# Mutating a minibinder against a LAGLIDADG homing endonuclease protein

The target was a homing endonuclease LAGLIDADG domain-containing protein.

Target sequence: MLSEDYIIGLVDGEGSFYVRLNEDIRRRNKVELKFSVKLRHQDKEILEELQKSFGCGKIYLQKDRRPNHTDCYRFEVNNKKDIAEKVIPFFEKNPPKIQSRKKDFDLFKQIADLSQMTELNMEKINLLKQEMHWGLAVYGKTVRTVGNQ

Starting binder sequence: QRPYEPYGAVRELMGDADDYIAFVNSPVFDRLSALVREAMANGEIDKNGRMTLDQAREFLRRAAQ

Computed backbone of the complex, before any changes:
């Protein structure tokens, strides 16, 4: 198993807390949560140790068809139960140290907590997602000043 | 992406992201949300919740009491 300090450092550099809001009103799963770490093909063993350390998640091959690029592996946790019971408690105890990662985790946790409620406050969830590093793309649909898309 | 989505004007007025996040999690936001929904429903503002900076300032004043 990897040490807590090693996992914090790896996630600061290579980790992603991802929120996707499903805009199709017919979908039951309106809030999708994912924690992931992507490493080059040769570093797969580190992802296997992450899987052991968290006790959850799956590892996927991500092929890169571009010339002179290396395939990657992704460790992913996208199950709401595992995120709530394994991922979030780890990072509550061991916050990311890079401020942008810490902010993304804090927002990810807030959205995860809101997504557990019987009645979803999608308005609040959407506003919080827009403040995440990875969430800025959606803002341009109503304000052309956001830095994504 | 929309320059005047619901709360886009409010976000611009606050500027600082941490202040805005704290606001979104506050009871003042819950009051603002209710005021905005009422205004959308009665035609006071755009049915999609778009608003000007001046309208956003007024809603903030009303919500803060």
């Amino acid at each position: 198993m990897l040490s807590e300090d090693y996992i914090i450092g790896l996630v600061d550099g290579e980790g992603s807390f991802y929120v996707r809001l499903n805009e199709d009103i017919r979908r039951r799963n309106k809030v999708e949560l994912k924690f992931s770490v992507k490493l080059r093909h040769q570093d797969k063993e580190i992802l296997e140790e992450l899987q052991k350390s968290f006790g959850c998640g799956k590892i996927y091959l991500q092929k890169d068809r571009r010339p002179n690029h290396t395939d990657c592996y992704r460790f992913e946790v996208n199950n709401k139960k595992d995120i709530a019971e394994k991922v979030i408690p780890f990072f509550e105890k061991n916050p990311p140290k890079i401020q942008s990662r810490k902010k993304d985790f804090d927002l990810f946790k807030q959205i995860a907590d809101l997504s557990q409620m019987t009645e979803l406050n999608m308005e609040k969830i959407n506003l919080l997602k827009q403040e995440m590093h990875w969430g800025l793309a959606v803002y341009g649909k109503t304000v052309r000043t956001v830095g994504n898309q | 992406q929309r320059p005047y989505e619901p709360y886009g004007a409010v976000r611009e007025l606050m500027g600082d992201a941490d202040d805005y996040i704290a606001f979104v999690n506050s009871p003042v936001f819950d009051r603002l949300s209710a005021l905005v929904r009422e205004a959308m429903a009665n035609g006071e503002i755009d049915k999609n919740g778009r608003m000007t900076l001046d309208q956003a300032r007024e809603f903030l004043r009303r919500a803060a009491q």

All structures and outcomes here were computed by comparing predicted complexes, and none was measured.

## 1. D30E

The bottom line on D30E was essentially no change in predicted binding. D30, on the binder's third helix, formed a salt bridge with target K124. The longer glutamate kept that bridge, although the pose shifted, suggesting that either acid could serve. The starting design remained the running best.

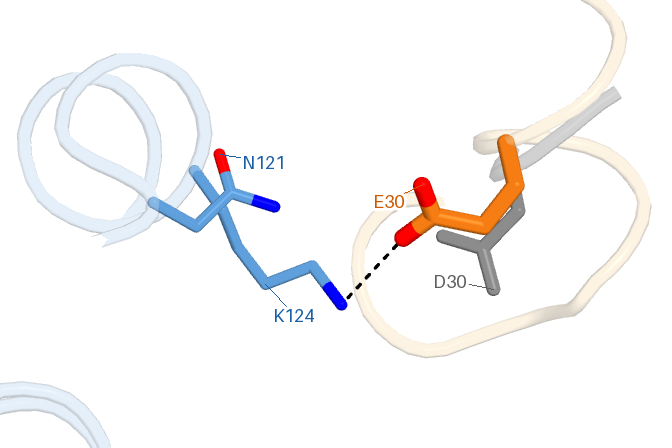
D30E with target N121 and K124, showing the old side chain in gray, the new in orange and target residues in blue. Dashes in these pictures mark polar contacts in a single prediction; some don't hold up in repeat predictions, and the text doesn't count them.

## 2. I21L

The predicted effect of I21L on binding was a reduction. On the binder's second helix, I21 packed against target L107 and E131, whereas the leucine version could not be placed reliably. Leucine is equally large but branches farther from the backbone, so shape probably mattered. I21 stayed.

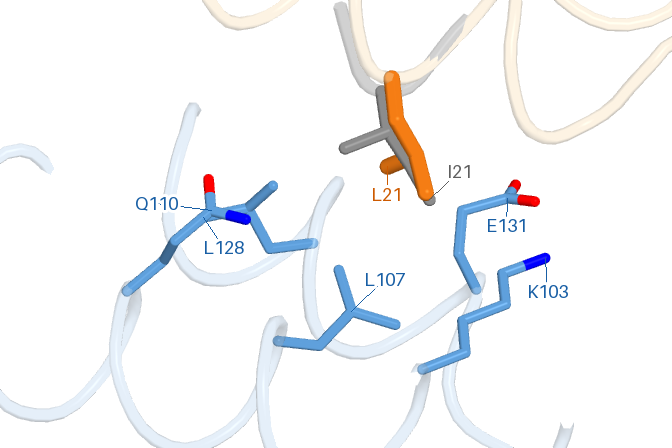
I21L with target K103, L107, Q110, L128 and E131.

## 3. Y20R/R37D

As a result of Y20R/R37D, predicted affinity fell sharply, and the binding mode became uncertain. Binder Y20, on helix 2, had rested against target E131, while R37, on helix 3, paired with target E123. Losing the ring or putting an acid near E123 could each have been responsible. Neither mutation was kept.

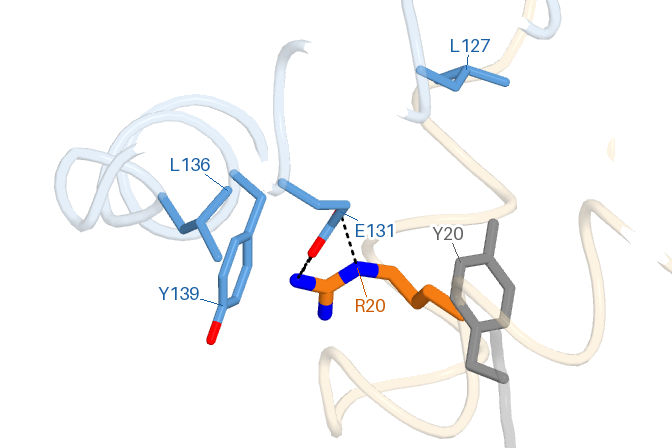
Y20R with target L127, E131, L136 and Y139.

## 4. A17E

With A17E introduced, binding was predicted to weaken. The alanine, on binder helix 2, only grazed target K103 and E131. Glutamate might have paired with the lysine, but no dependable complex emerged, perhaps because it crowded the site or repelled E131. The mutation was dropped.

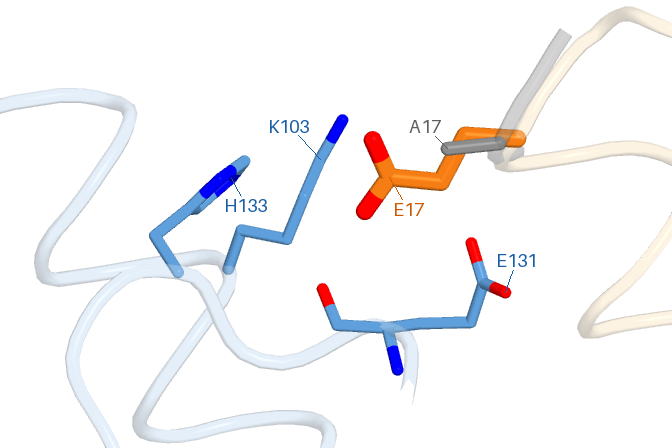
A17E with target K103, E131 and H133.

## 5. R11H/Y20E

When R11H/Y20E was modeled, the complex was strongly destabilized and its geometry left in doubt. Both original binder residues packed on target E131, and R11, from helix 1, also formed a salt bridge with it. Histidine is shorter and mostly neutral, while glutamate brings a like charge, so both rejected mutations plausibly hurt.

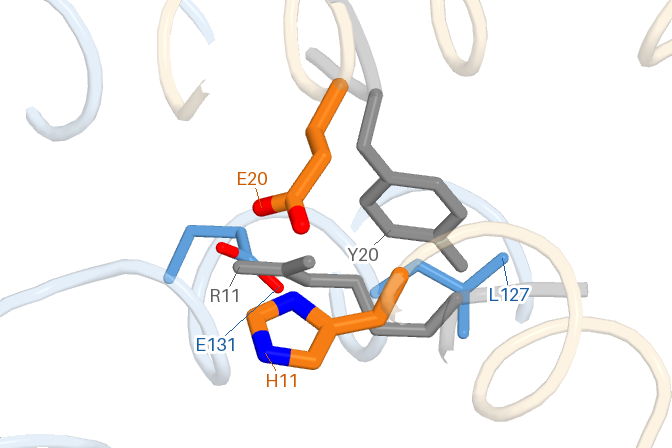
R11H/Y20E laid onto the earlier pose, with target L127 and E131.

## 6. Y20S/V24A

For Y20S/V24A, the bottom line was much poorer predicted binding, with no trustworthy pose. Binder V24, on helix 2, had nestled against target K124, L127 and L128. Shrinking it along with Y20 probably removed too much nonpolar surface, though their shares could not be separated. The running best stood.

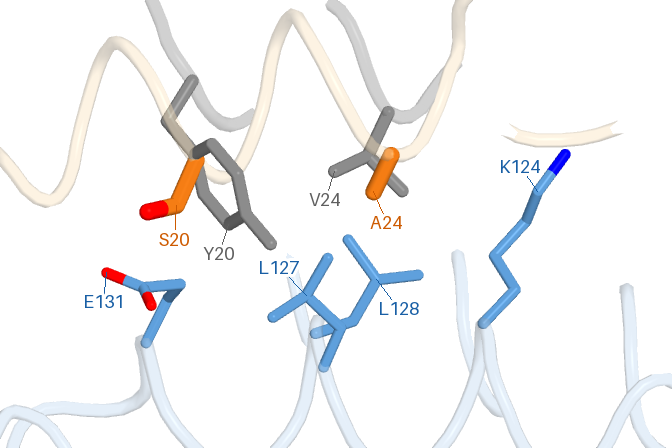
Y20S/V24A with target K124, L127, L128 and E131.

## 7. E5W/F29T

The effect of E5W/F29T, judged against the running best, was a large drop in predicted binding. E5, in the binder's N-terminal loop, had no consistent partner, but F29, on helix 3, lay across target E123, K124 and L127. Losing that broad ring seemed the likelier cause, though the candidate gave no clear pose to inspect. It was discarded.

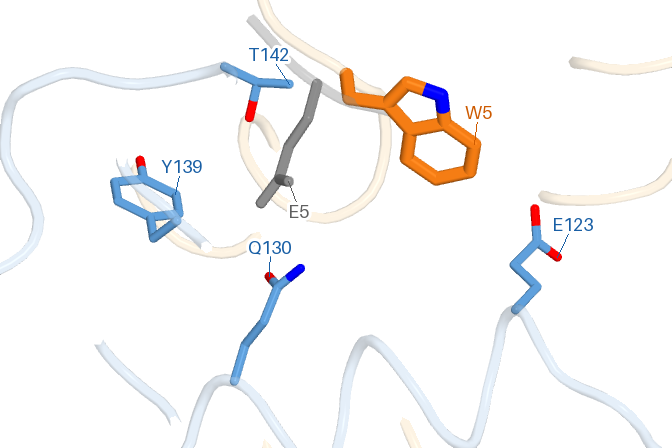
E5W laid onto the earlier pose, with target E123, Q130, Y139 and T142.

## 8. R2W/S33K

R2W/S33K caused a steep decrease in computed affinity and left the docking unresolved. Binder R2, in the N-terminal loop, had only brushed target Y139, while S33, on helix 3, hydrogen-bonded to target E123. Lysine offered a complementary charge but may have been too long for that spot, and the tryptophan could also have interfered. Neither was retained.

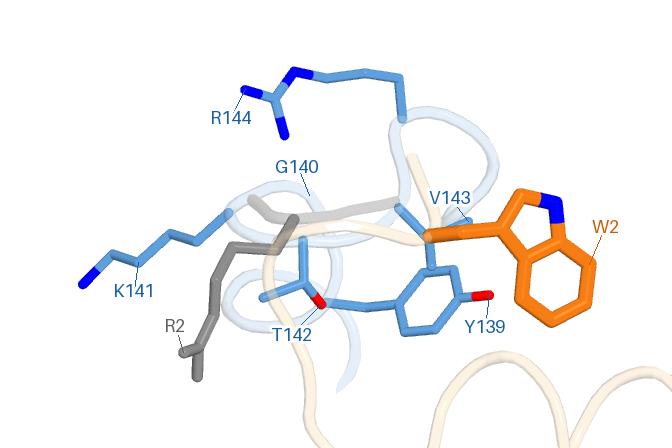
R2W laid onto the earlier pose, with target Y139 and G140 through R144.

## 9. Y4N/Y20A

Once Y4N/Y20A was introduced, binding was expected to weaken, and the binder's placement became unreliable. Y4, in the binder's loop, had no persistent contact, so suspicion fell mainly on stripping the Y20 ring away from target E131. Both tyrosines stayed.

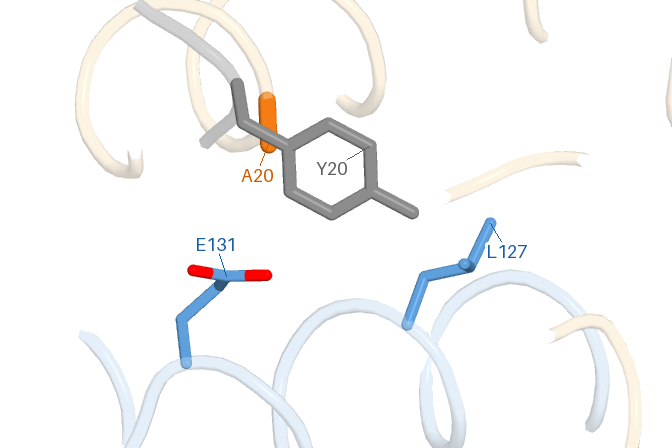
Y20A with target L127 and E131.

## 10. V36K

When V36K was modeled, the complex was stabilized. The valine, on binder helix 3, had made no lasting contact, whereas lysine reached target E123 and formed a salt bridge. Its length and positive charge apparently put an idle position to work. This candidate became the running best.

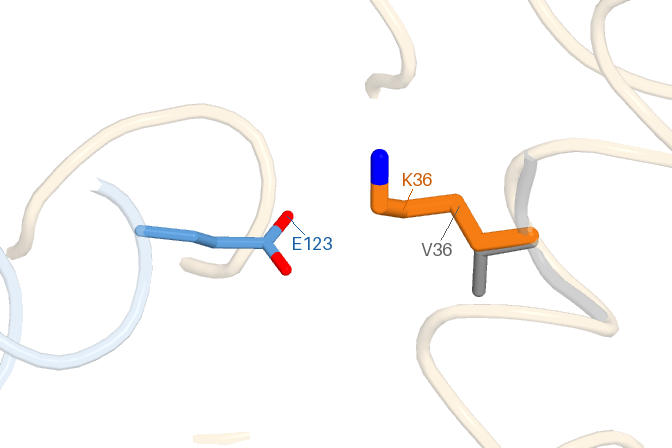
V36K with target E123, the old binder laid onto the new pose.

## 11. Y20N

The bottom line on Y20N was far poorer predicted binding. A small polar amide replaced the binder ring that packed on target E131, and no convincing pose remained. Because this mutation came alone, it showed that position 20 mattered in itself, probably for its aromatic bulk. It was not adopted.

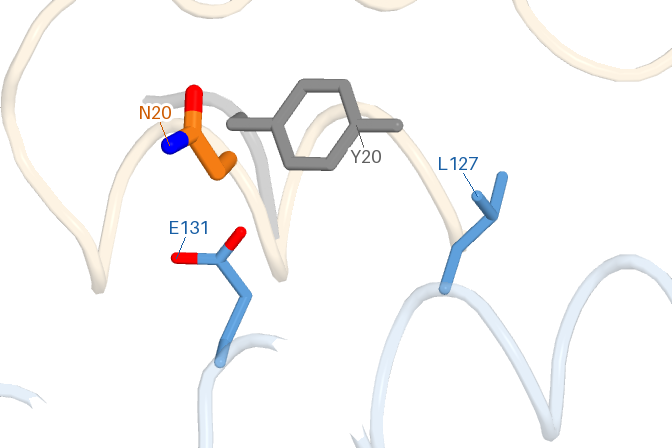
Y20N laid onto the earlier pose, with target L127 and E131.

## 12. P3K/N42S

The predicted effect of P3K/N42S was an improvement. P3, in the binder's loop, had skimmed target Q130, but the lysine found no regular partner, and position 42, on helix 3, had none before or after. These contacts did not explain the gain. Both mutations joined V36K in the running best.

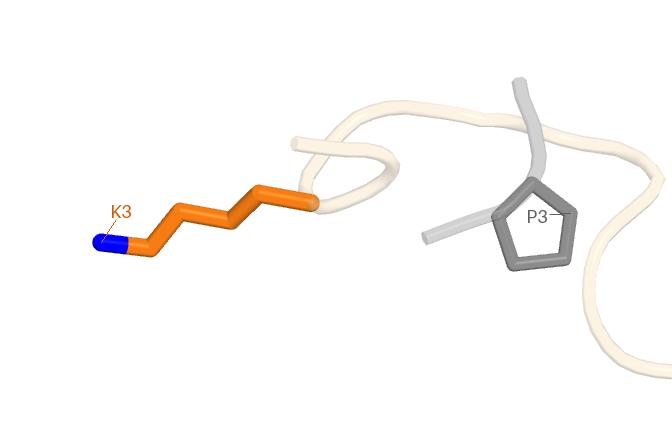
P3K, the old binder laid onto the new pose, with no target residue near enough to draw.

## 13. R11N/I21V

As a result of R11N/I21V, computed affinity decreased greatly, with no well-defined complex. Asparagine lacks the charge with which binder R11 held target E131, and valine has one carbon fewer than I21 to press against target L107 and E131. Either loss might have sufficed, and the pair was set aside.

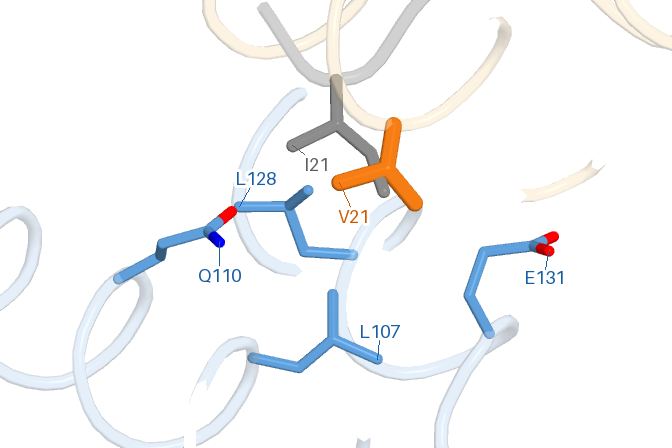
I21V with target L107, Q110, L128 and E131.

## 14. S33A

With S33A in the binder, binding was predicted to weaken. Removing the hydroxyl reduced a hydrogen bond with target E123 to a glancing contact. Binder Y4 gained packing against target Q130, but apparently not enough to compensate. The serine was retained.

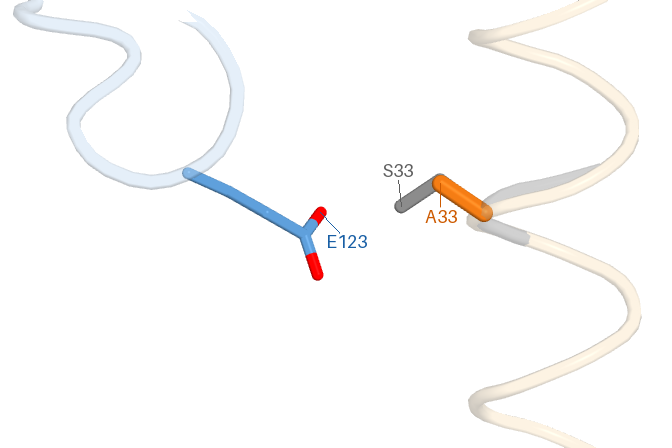
S33A with target E123, the old binder laid onto the new pose.

## 15. R2Q/D18E

When R2Q/D18E was modeled, the complex was about as stable as before. In the running best, binder R2 now formed a salt bridge with target E131, whereas glutamine merely grazed target T145. On binder helix 2, D18E lost a faint contact with target K103. The loop's bridge thus seemed dispensable, and the running best was unchanged.

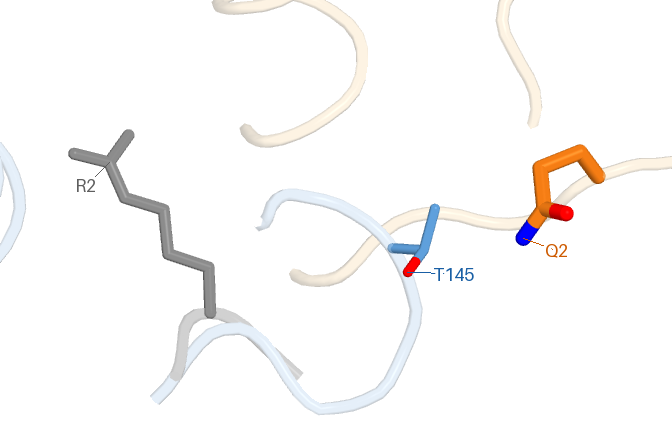
R2Q with target T145, the old binder laid onto the new pose.

## 16. R2W/S33D

For R2W/S33D, the bottom line was much weaker predicted binding. Binder position 2 traded its bridge to target E131 for packing on target L21 and E23. Aspartate at 33 hardly met target E123, which also lost its hydrogen bond with binder Y7 and its packing with binder F29. Repulsion between the acids could explain this wider disruption, though the tryptophan may have contributed. Both were rejected.

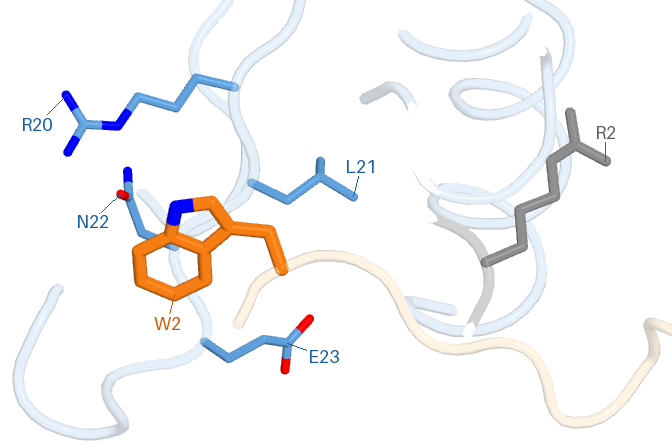
R2W with target R20, L21, N22 and E23, the old binder laid onto the new pose.

## 17. F29A/D30E

The effect of F29A/D30E on predicted binding was a large reduction, leaving the pose undetermined. D30E alone had been tolerated in the starting design, which pointed to F29A. A methyl group presumably could not replace the binder ring spanning target E123, K124 and L127. The candidate went no further.

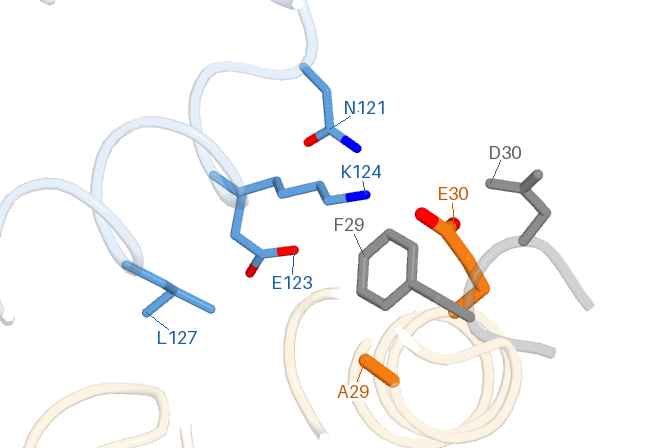
F29A/D30E with target N121, E123, K124 and L127.

## 18. A17S/Y20F

As a result of A17S/Y20F, predicted affinity increased greatly. Binder S17 hydrogen-bonded to target K103 and E131, which alanine had scarcely reached; a hydroxyl can both accept and donate, suiting these opposite charges. Binder F20 kept the packing on E131 and added target L127, perhaps settling better without tyrosine's hydroxyl. Neither mutation could be credited alone, and both were kept.

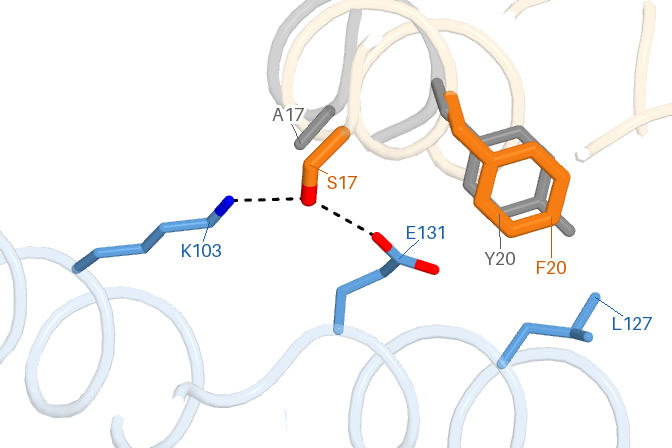
A17S/Y20F with target K103, L127 and E131.

## The best design and what the target wants

The best design carried P3K/A17S/Y20F/V36K/N42S and was predicted, with a confident interface, to bind far better than the start.

Final binder sequence: QRKYEPYGAVRELMGDSDDFIAFVNSPVFDRLSALKREAMASGEIDKNGRMTLDQAREFLRRAAQ

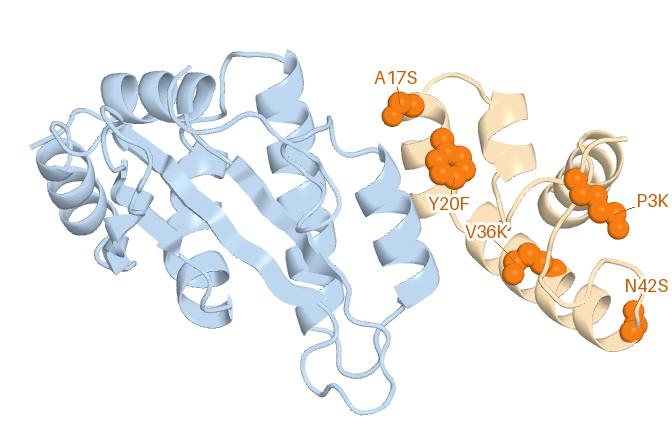
The final complex, with the target pale blue, the binder pale orange and the mutated side chains as orange spheres.

The predictions favored close nonpolar packing on the target's helical surface around L107, L127 and L128. In the binder, that meant aromatic rings at 20 and 29, isoleucine rather than leucine at 21, and valine at 24, although V24 was never changed alone.

Around this core, they favored partners for the target's charges. Target E123 took a salt bridge from binder K36 and hydrogen bonds from S33 and Y7. Target E131 took a salt bridge from binder R11 and a hydrogen bond from S17. Binder D18 and D30 paired with target K103 and K124, respectively, and N25 hydrogen-bonded to target Q110; Y7 and N25 went untested.

The models argued against small or polar replacements for the core residues, acids beside target E123 or E131, and the loss of binder R11 or the S33 hydroxyl. Opposite charge alone did not guarantee a gain: near target E123, lysine was favored at binder position 36, while at 33 the predictions preferred a compact serine.